# Reading an antibody interface one mutation at a time

The target was a YCII-related domain-containing protein from Cladophialophora, possibly a single domain of it: MASSISEYLVVIPDFANVPPEVRAEARPIHLREIQPLVDAKVVVMGGALLSRVPQPGEPPAVNGSVMMVQMESADAVRQRLESDVYHKKAIWDLDKAQIILIKCGFRTPL

The starting binder was an antibody Fv: VH: EVQLVESGGGLVQPGGSLRLSCAASGFTLRKYRMHWVRQAPGKGLEWVASIWPRDGDTSYADSVKGRFTISADTSKNTAYLQMNSLRAEDTAVYYCARNTFHEDSGYYSNALGYWGQGTLVTVSS VL: DIQMTQSPSSLSASVGDRVTITCRASQSIFDELAWYQQKPGKAPKLLIYSADYLQSGVPSRFSGSRSGTDFTLTISSLQPEDFATYYCQQGFDYPRTFGQGTKVEIK

Heavy-chain residues carry the prefix H: and light-chain residues L:, while target residues have no prefix. Numbering runs sequentially along each chain and follows no antibody scheme. All structures and binding outcomes were computed, and none was measured.

The site combined a helical stretch, from P20 to Q35, with a loop region around R52 and P59. In the starting model, the heavy chain met the acidic end of the helical stretch, with H:R54 paired to E21 and H:R33 to E25. The light chain met the basic end, with L:D31 and L:E32 paired to R27 and L:D93 to R32. Residues from both chains rested against P59 and P60. Each variant was made from the current lead, initially this design, and compared with it.

## 1. L:D31G

The first mutation, L:D31G, weakened predicted affinity for the target. The aspartate in CDR-L1 had formed a salt bridge with R27, whereas glycine made no lasting contact. A backbone hydrogen bond between L:F92 and R32 also disappeared. Removing a charge partner for the arginine, and perhaps loosening the loop, probably accounted for the decline. L:D31 was kept.

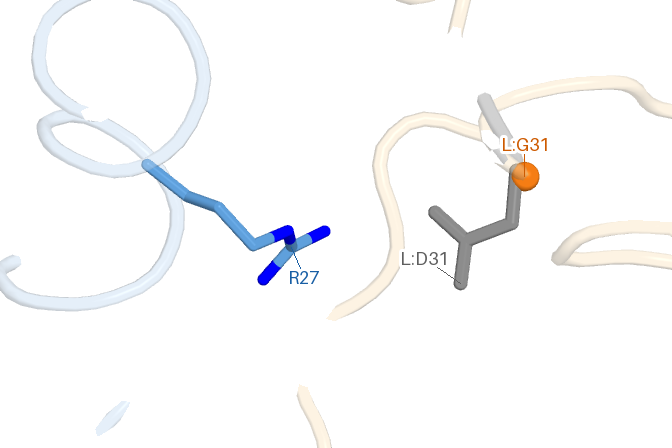
L:D31G beside R27, with the old side chain in gray, the new residue in orange and the target in blue. Only one of the repeated predictions is pictured each time, with dashes for its possible hydrogen bonds; the discussion ignores those that don't recur across predictions.

## 2. H:F101L

Here H:F101L raised predicted binding. This CDR-H3 position lay against P20 with either side chain, so the mutation exchanged an aromatic ring for a smaller, branched hydrocarbon at the same nonpolar spot. The only other difference was the loss of the hydrogen bond between L:F92 and R32, so the contacts did not explain the gain. The variant became the current lead.

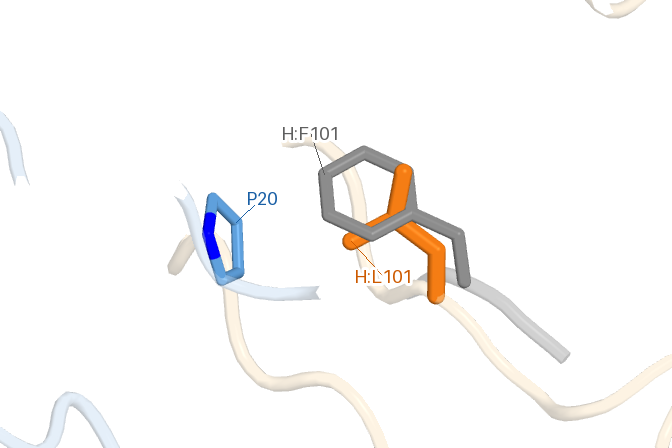
H:F101L shown with target residue P20.

## 3. H:S105Y

The change H:S105Y left the binder's modelled hold about as tight as before. Serine in CDR-H3 had hydrogen-bonded to the backbone of P60 and touched A61. Tyrosine instead reached R52, E58 and P59, and formed a hydrogen bond with E58. The new interactions seemingly just compensated for the old ones, a reminder that covering more surface need not improve a design. Serine stayed.

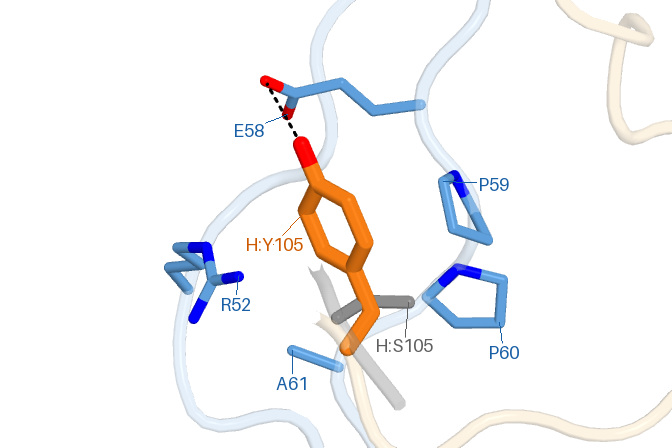
H:S105Y with R52, E58, P59, P60 and A61 of the target.

## 4. H:K31H

Relative to the current lead, H:K31H made the predicted interaction much weaker. Lysine in CDR-H1 had rested against E21. Histidine preserved that contact and even added a hydrogen bond to it, so the contacts alone gave no reason for the drop. Histidine is mostly uncharged at neutral pH, however, and the lysine's positive charge may have suited this acidic patch even without a salt bridge. The mutation was discarded.

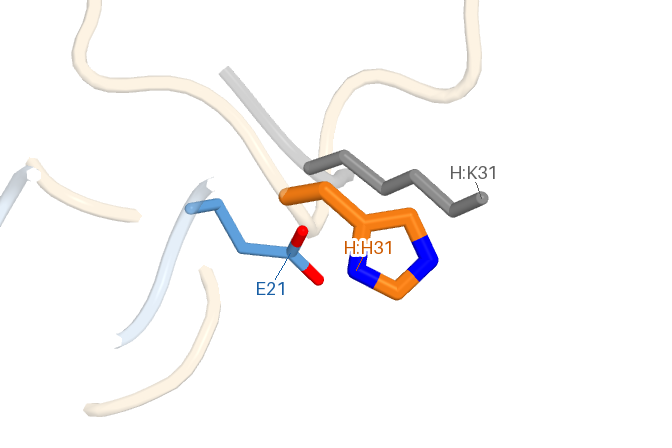
H:K31H next to target residue E21.

## 5. H:K31E

At the same position, H:K31E sharply weakened predicted affinity. The lysine had lain along E21, but with glutamate the complex could not be modelled reliably, so no new contacts could be read. Repulsion between neighboring carboxylates was a plausible cause. Both replacements were consistent with a preference for positive charge here, and H:K31 remained.

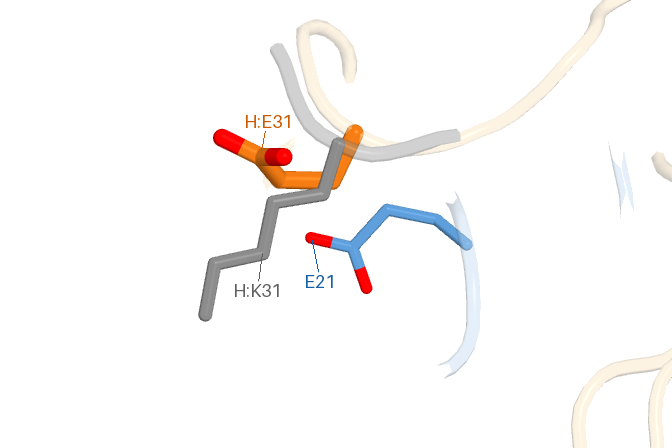
H:K31E and the target's E21.

## 6. L:E32Y

Here L:E32Y raised computed binding. Glutamate in CDR-L1 had formed a salt bridge with R27. Tyrosine hydrogen-bonded to that arginine and also lay against R27 and P28. Elsewhere, L:F92 gained contact with P28, and H:W52 and H:R54 with V22, while L:F30 lost Q35 and L:Y49 lost P59.

A tyrosine can offer a polar hydroxyl together with a flat face suited to arginine and proline. With L:D31 still available to supply a negative charge, that added surface was probably worth more than another acid. This variant became the current lead.

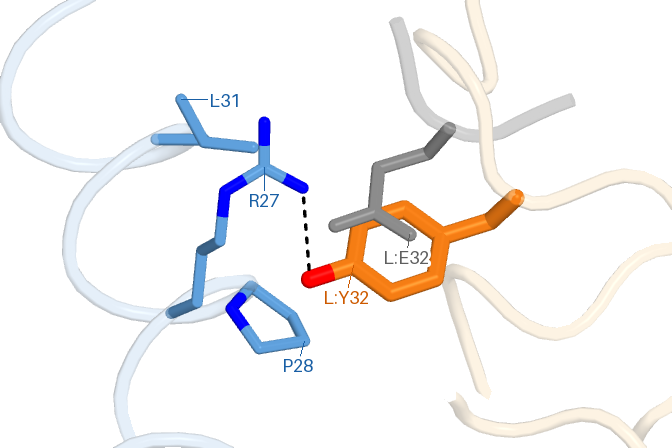
L:E32Y with R27, P28 and L31 of the target.

## 7. L:Y32N

The change L:Y32N loosened the predicted hold. Asparagine kept a hydrogen bond to R27 but lacked the tyrosine's close fit against R27 and P28. L:F92 also lost P28, H:R54 lost V22 and L:Y53 lost P59, and new contacts from L:S28 and L:F30 to Q35 did not compensate. Since glutamate and asparagine both engaged R27 yet ranked below tyrosine, the ring was the likely advantage. L:Y32 was retained.

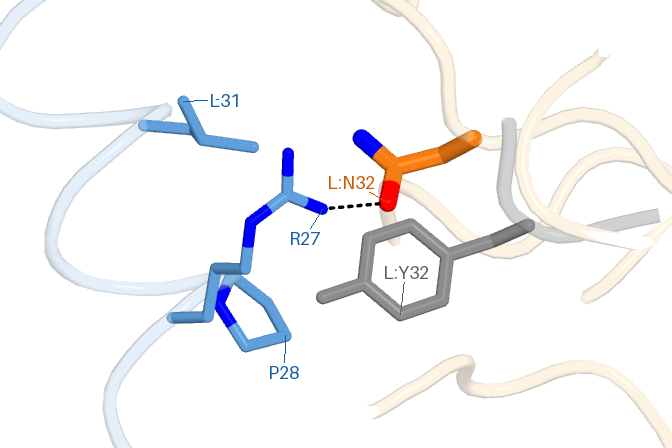
L:Y32N shown against target residues R27, P28 and L31.

## 8. L:F30H

Compared with the current lead, L:F30H made the modelled interaction neither stronger nor weaker. Both side chains at this CDR-L1 position touched the target's L31, and L:Y49 regained contact with P59. A smaller, more polar ring could apparently stand in for phenylalanine, but it offered no clear benefit and was not adopted.

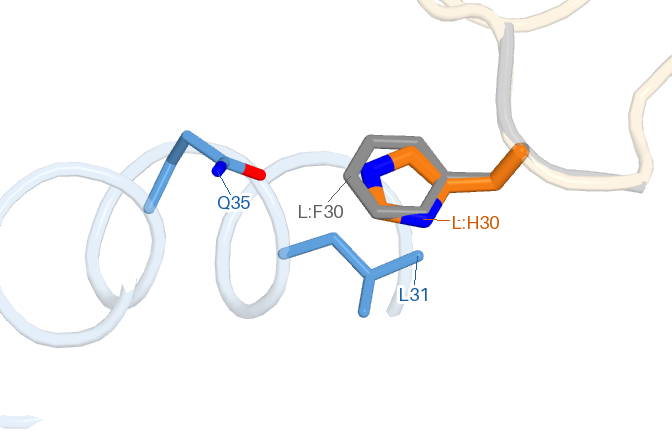
L:F30H near the target's L31 and Q35.

## 9. H:Y108R

The mutation H:Y108R weakened predicted affinity. Tyrosine in CDR-H3 had touched A24, and arginine did the same, so the contacts left the difference unexplained. Arginine found no salt bridge despite the glutamates nearby. One possibility was that a flexible, charged side chain covered this small nonpolar surface less well than a rigid ring. Tyrosine stayed.

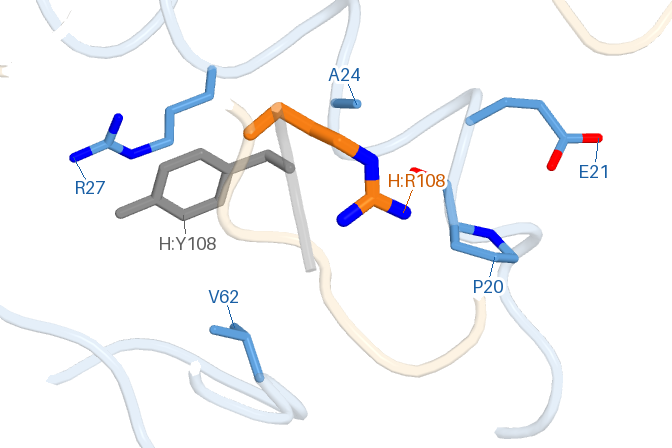
H:Y108R with target residues P20, E21, A24, R27 and V62.

## 10. H:L101F

Here H:L101F, which restored the original residue, raised predicted binding. Leucine had touched P20 and E21, while phenylalanine touched only P20. The gains appeared elsewhere: H:D55 formed a salt bridge with K89, another helical residue of the target, and both H:N99 and H:Y108 hydrogen-bonded to E25.

The opposite exchange had been favored in variant 2, before L:Y32 was present. The preference at this position may therefore have depended on the rest of the interface, although variation between predictions could also have contributed. The variant became the current lead.

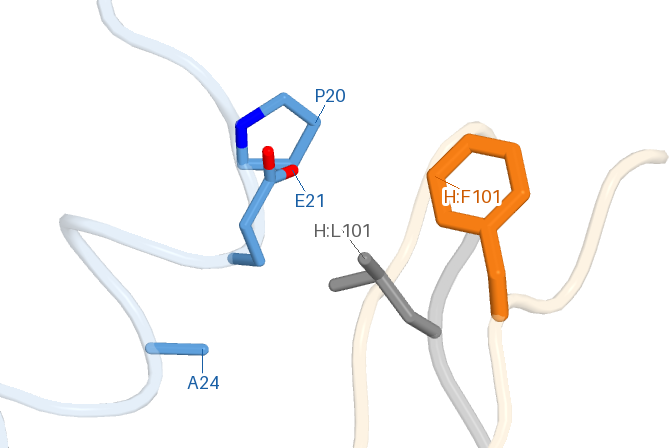
H:L101F beside P20, E21 and A24 of the target.

## 11. L:F30L

With the change L:F30L, the computed hold became far looser. Leucine still reached the target's L31, as phenylalanine had, but L:F92 lost its own contact with that residue. Because histidine had been tolerated in an earlier lead, a flat ring seemed to matter more than hydrophobicity alone, perhaps by helping to position L:F92. Phenylalanine was kept.

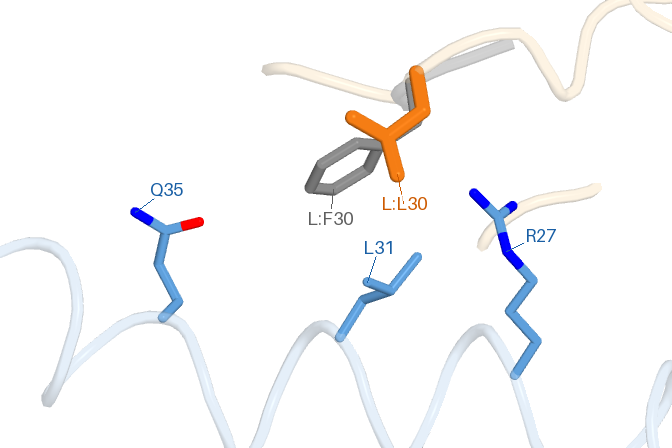
L:F30L with the target's R27, L31 and Q35.

## 12. L:D93Y

Relative to the current lead, L:D93Y made the predicted interaction weaker. Aspartate in CDR-L3 had formed a salt bridge with R32, whereas tyrosine merely leaned against it. Replacing an acid with tyrosine had helped beside R27, but here the ring gained neither a hydrogen bond nor a neighboring proline to cover. Charge pairing appeared to serve R32 better, and L:D93 remained.

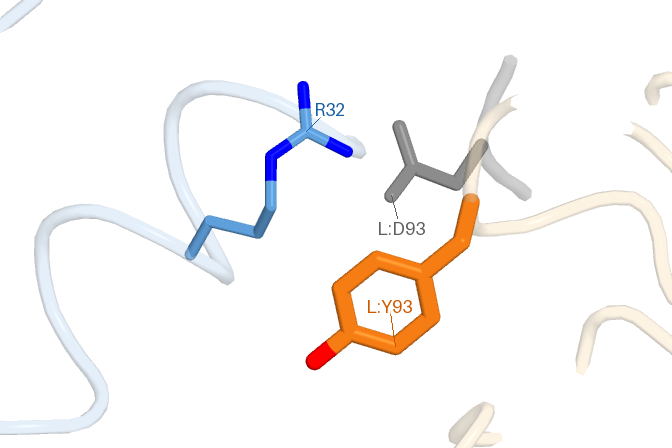
L:D93Y next to target residue R32.

## 13. H:W52H

The mutation H:W52H greatly weakened modelled affinity. Tryptophan in CDR-H2 had spanned E21, V22 and E25, while histidine reached only E25. H:R54 traded its contact with V22 for a salt bridge with E21, and the links from H:D55 to K89 and H:N99 to E25 were lost. New CDR-H3 contacts with P59 and P60 did not offset this. The broad indole probably both covered the helix and supported its own neighbors, and it was retained.

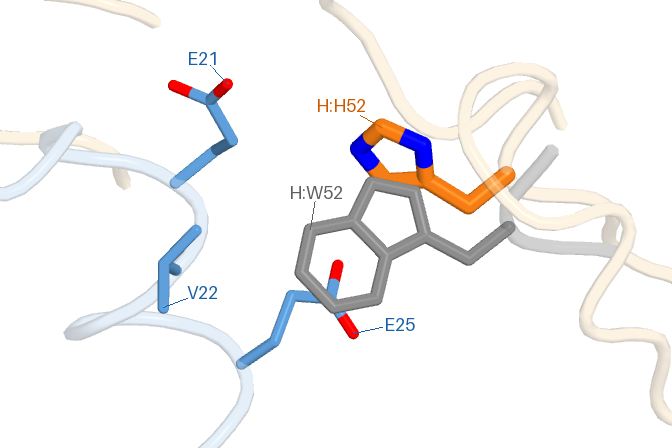
H:W52H with E21, V22 and E25 of the target.

## 14. H:N99R

Here H:N99R lowered predicted binding. Asparagine in CDR-H3 had hydrogen-bonded to E25, and arginine turned this into a salt bridge. However, H:Y108 lost both its hydrogen bond and its close fit with E25, and H:D55 parted from K89. E25 already had a positive partner in H:R33, so another long side chain may have crowded a well-satisfied site. Asparagine stayed.

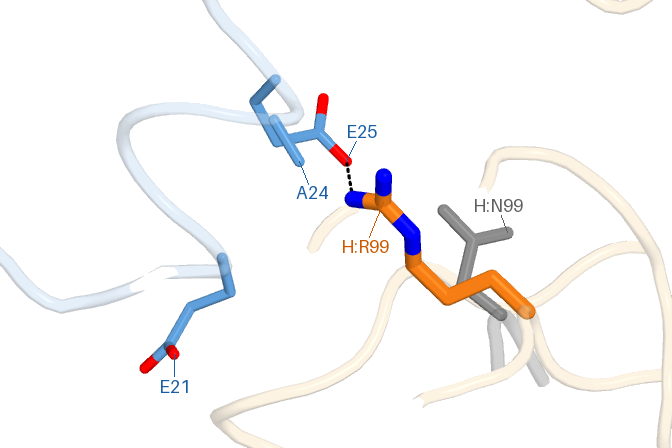
H:N99R near target residues E21, A24 and E25.

## 15. H:R54G

The change H:R54G made the predicted hold much looser. Arginine in CDR-H2 had lain against V22, and glycine had no persistent contact. H:W52 also lost V22, H:R33 fitted less closely against E25, and the salt bridge from H:D55 to K89 broke. CDR-H3 picked up contacts with R52, E58 and P59, but as in variant 13, gains at the target's loop did not make up for losses at the helix. The arginine's long stem may have helped seat CDR-H2, and it was kept.

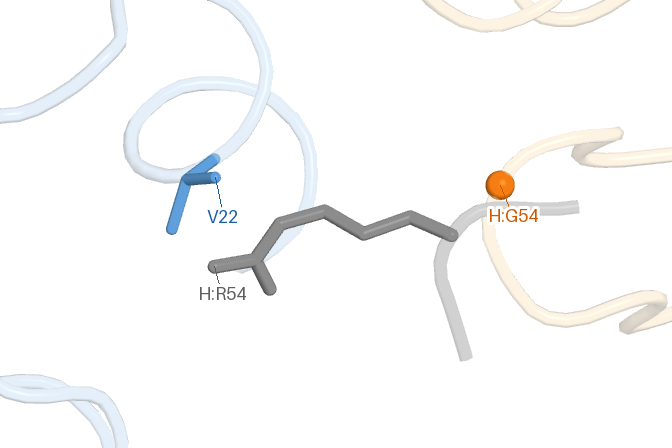
H:R54G beside the target's V22.

## 16. H:D55N

Against the current lead, H:D55N made the computed interaction weaker. Asparagine is close to aspartate in shape but has no charge, and at this CDR-H2 position it gave up the salt bridge with K89 without finding another partner. The hydrogen bonds from H:N99 and H:Y108 to E25 went too, although H:R54 paired with E21 and CDR-H3 gained contacts with R52 and P59. The negative charge probably helped hold the wider arrangement in place. H:D55 remained.

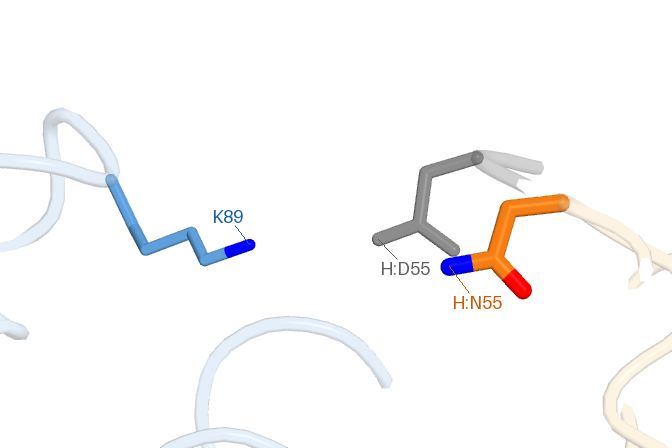
H:D55N shown with target residue K89.

## 17. L:Y53R

The mutation L:Y53R left predicted affinity essentially unchanged. Tyrosine in CDR-L2 had rested along G57, E58 and P59. Arginine kept the P59 contact and hydrogen-bonded to the backbone of G57, while H:Y108 lost contact with P20. As with H:S105Y, the target's loop seemed to accept different chemistry without rewarding it. Tyrosine stayed.

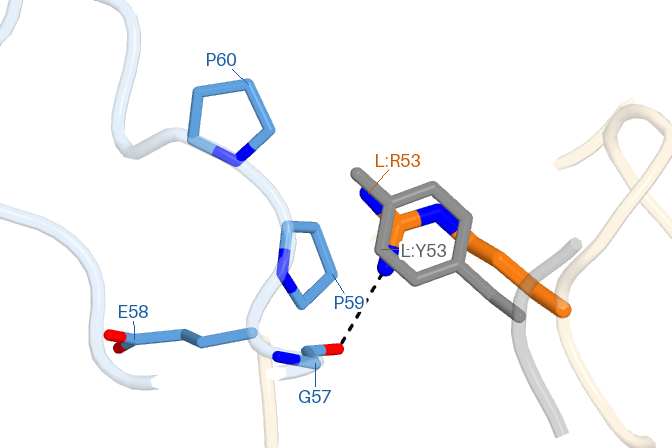
L:Y53R with G57, E58, P59 and P60 of the target.

## What the predictions favored

The best design overall was variant 10: VH: EVQLVESGGGLVQPGGSLRLSCAASGFTLRKYRMHWVRQAPGKGLEWVASIWPRDGDTSYADSVKGRFTISADTSKNTAYLQMNSLRAEDTAVYYCARNTFHEDSGYYSNALGYWGQGTLVTVSS VL: DIQMTQSPSSLSASVGDRVTITCRASQSIFDYLAWYQQKPGKAPKLLIYSADYLQSGVPSRFSGSRSGTDFTLTISSLQPEDFATYYCQQGFDYPRTFGQGTKVEIK

Its interface was modelled with confidence, and its predicted binding was far better than that of the starting design. Because H:F101L had been reversed, L:E32Y was the only net mutation.

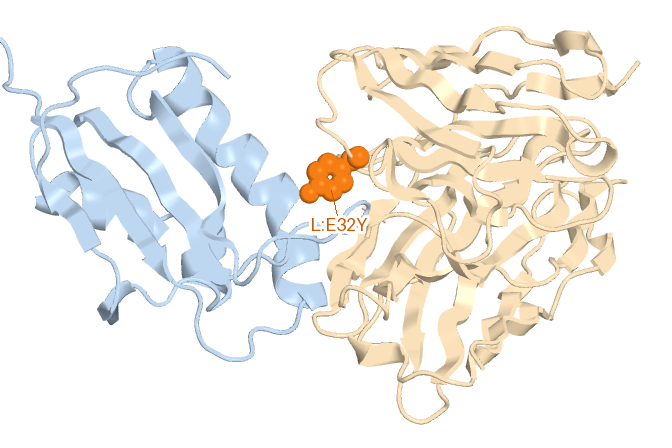
The whole final complex, with the target in pale blue, the binder in pale orange and the side chain that differs from the start as orange spheres.

The predictions placed most of the weight on the target's helical surface. Around E21, V22 and E25, they favored a positive charge at H:K31, a broad aromatic at H:W52 and the long side chain of H:R54. E25 was best served by the compact H:N99 and the aromatic H:Y108, alongside H:R33, which was never varied. H:D55 supplied an acid for K89. P20 accepted a nonpolar partner at H:101, with phenylalanine preferred once L:Y32 was present.

From R27 to R32, the models favored rings combined with acids: L:Y32 over R27 and P28, a flat ring at L:30 against the target's L31, and aspartates at L:31 and L:93 for the arginines. The loop around P59 was more permissive, and neither H:S105Y nor L:Y53R changed predicted binding appreciably.

The predictions argued against removing the charge at H:31, H:55, L:31 or L:93, shrinking H:W52 or H:R54, replacing the rings at L:30 or L:32 with non-aromatic side chains, and introducing arginine at H:99 or H:108. A new hydrogen bond or salt bridge was no guarantee of a predicted gain, especially when the contacts around it were disturbed.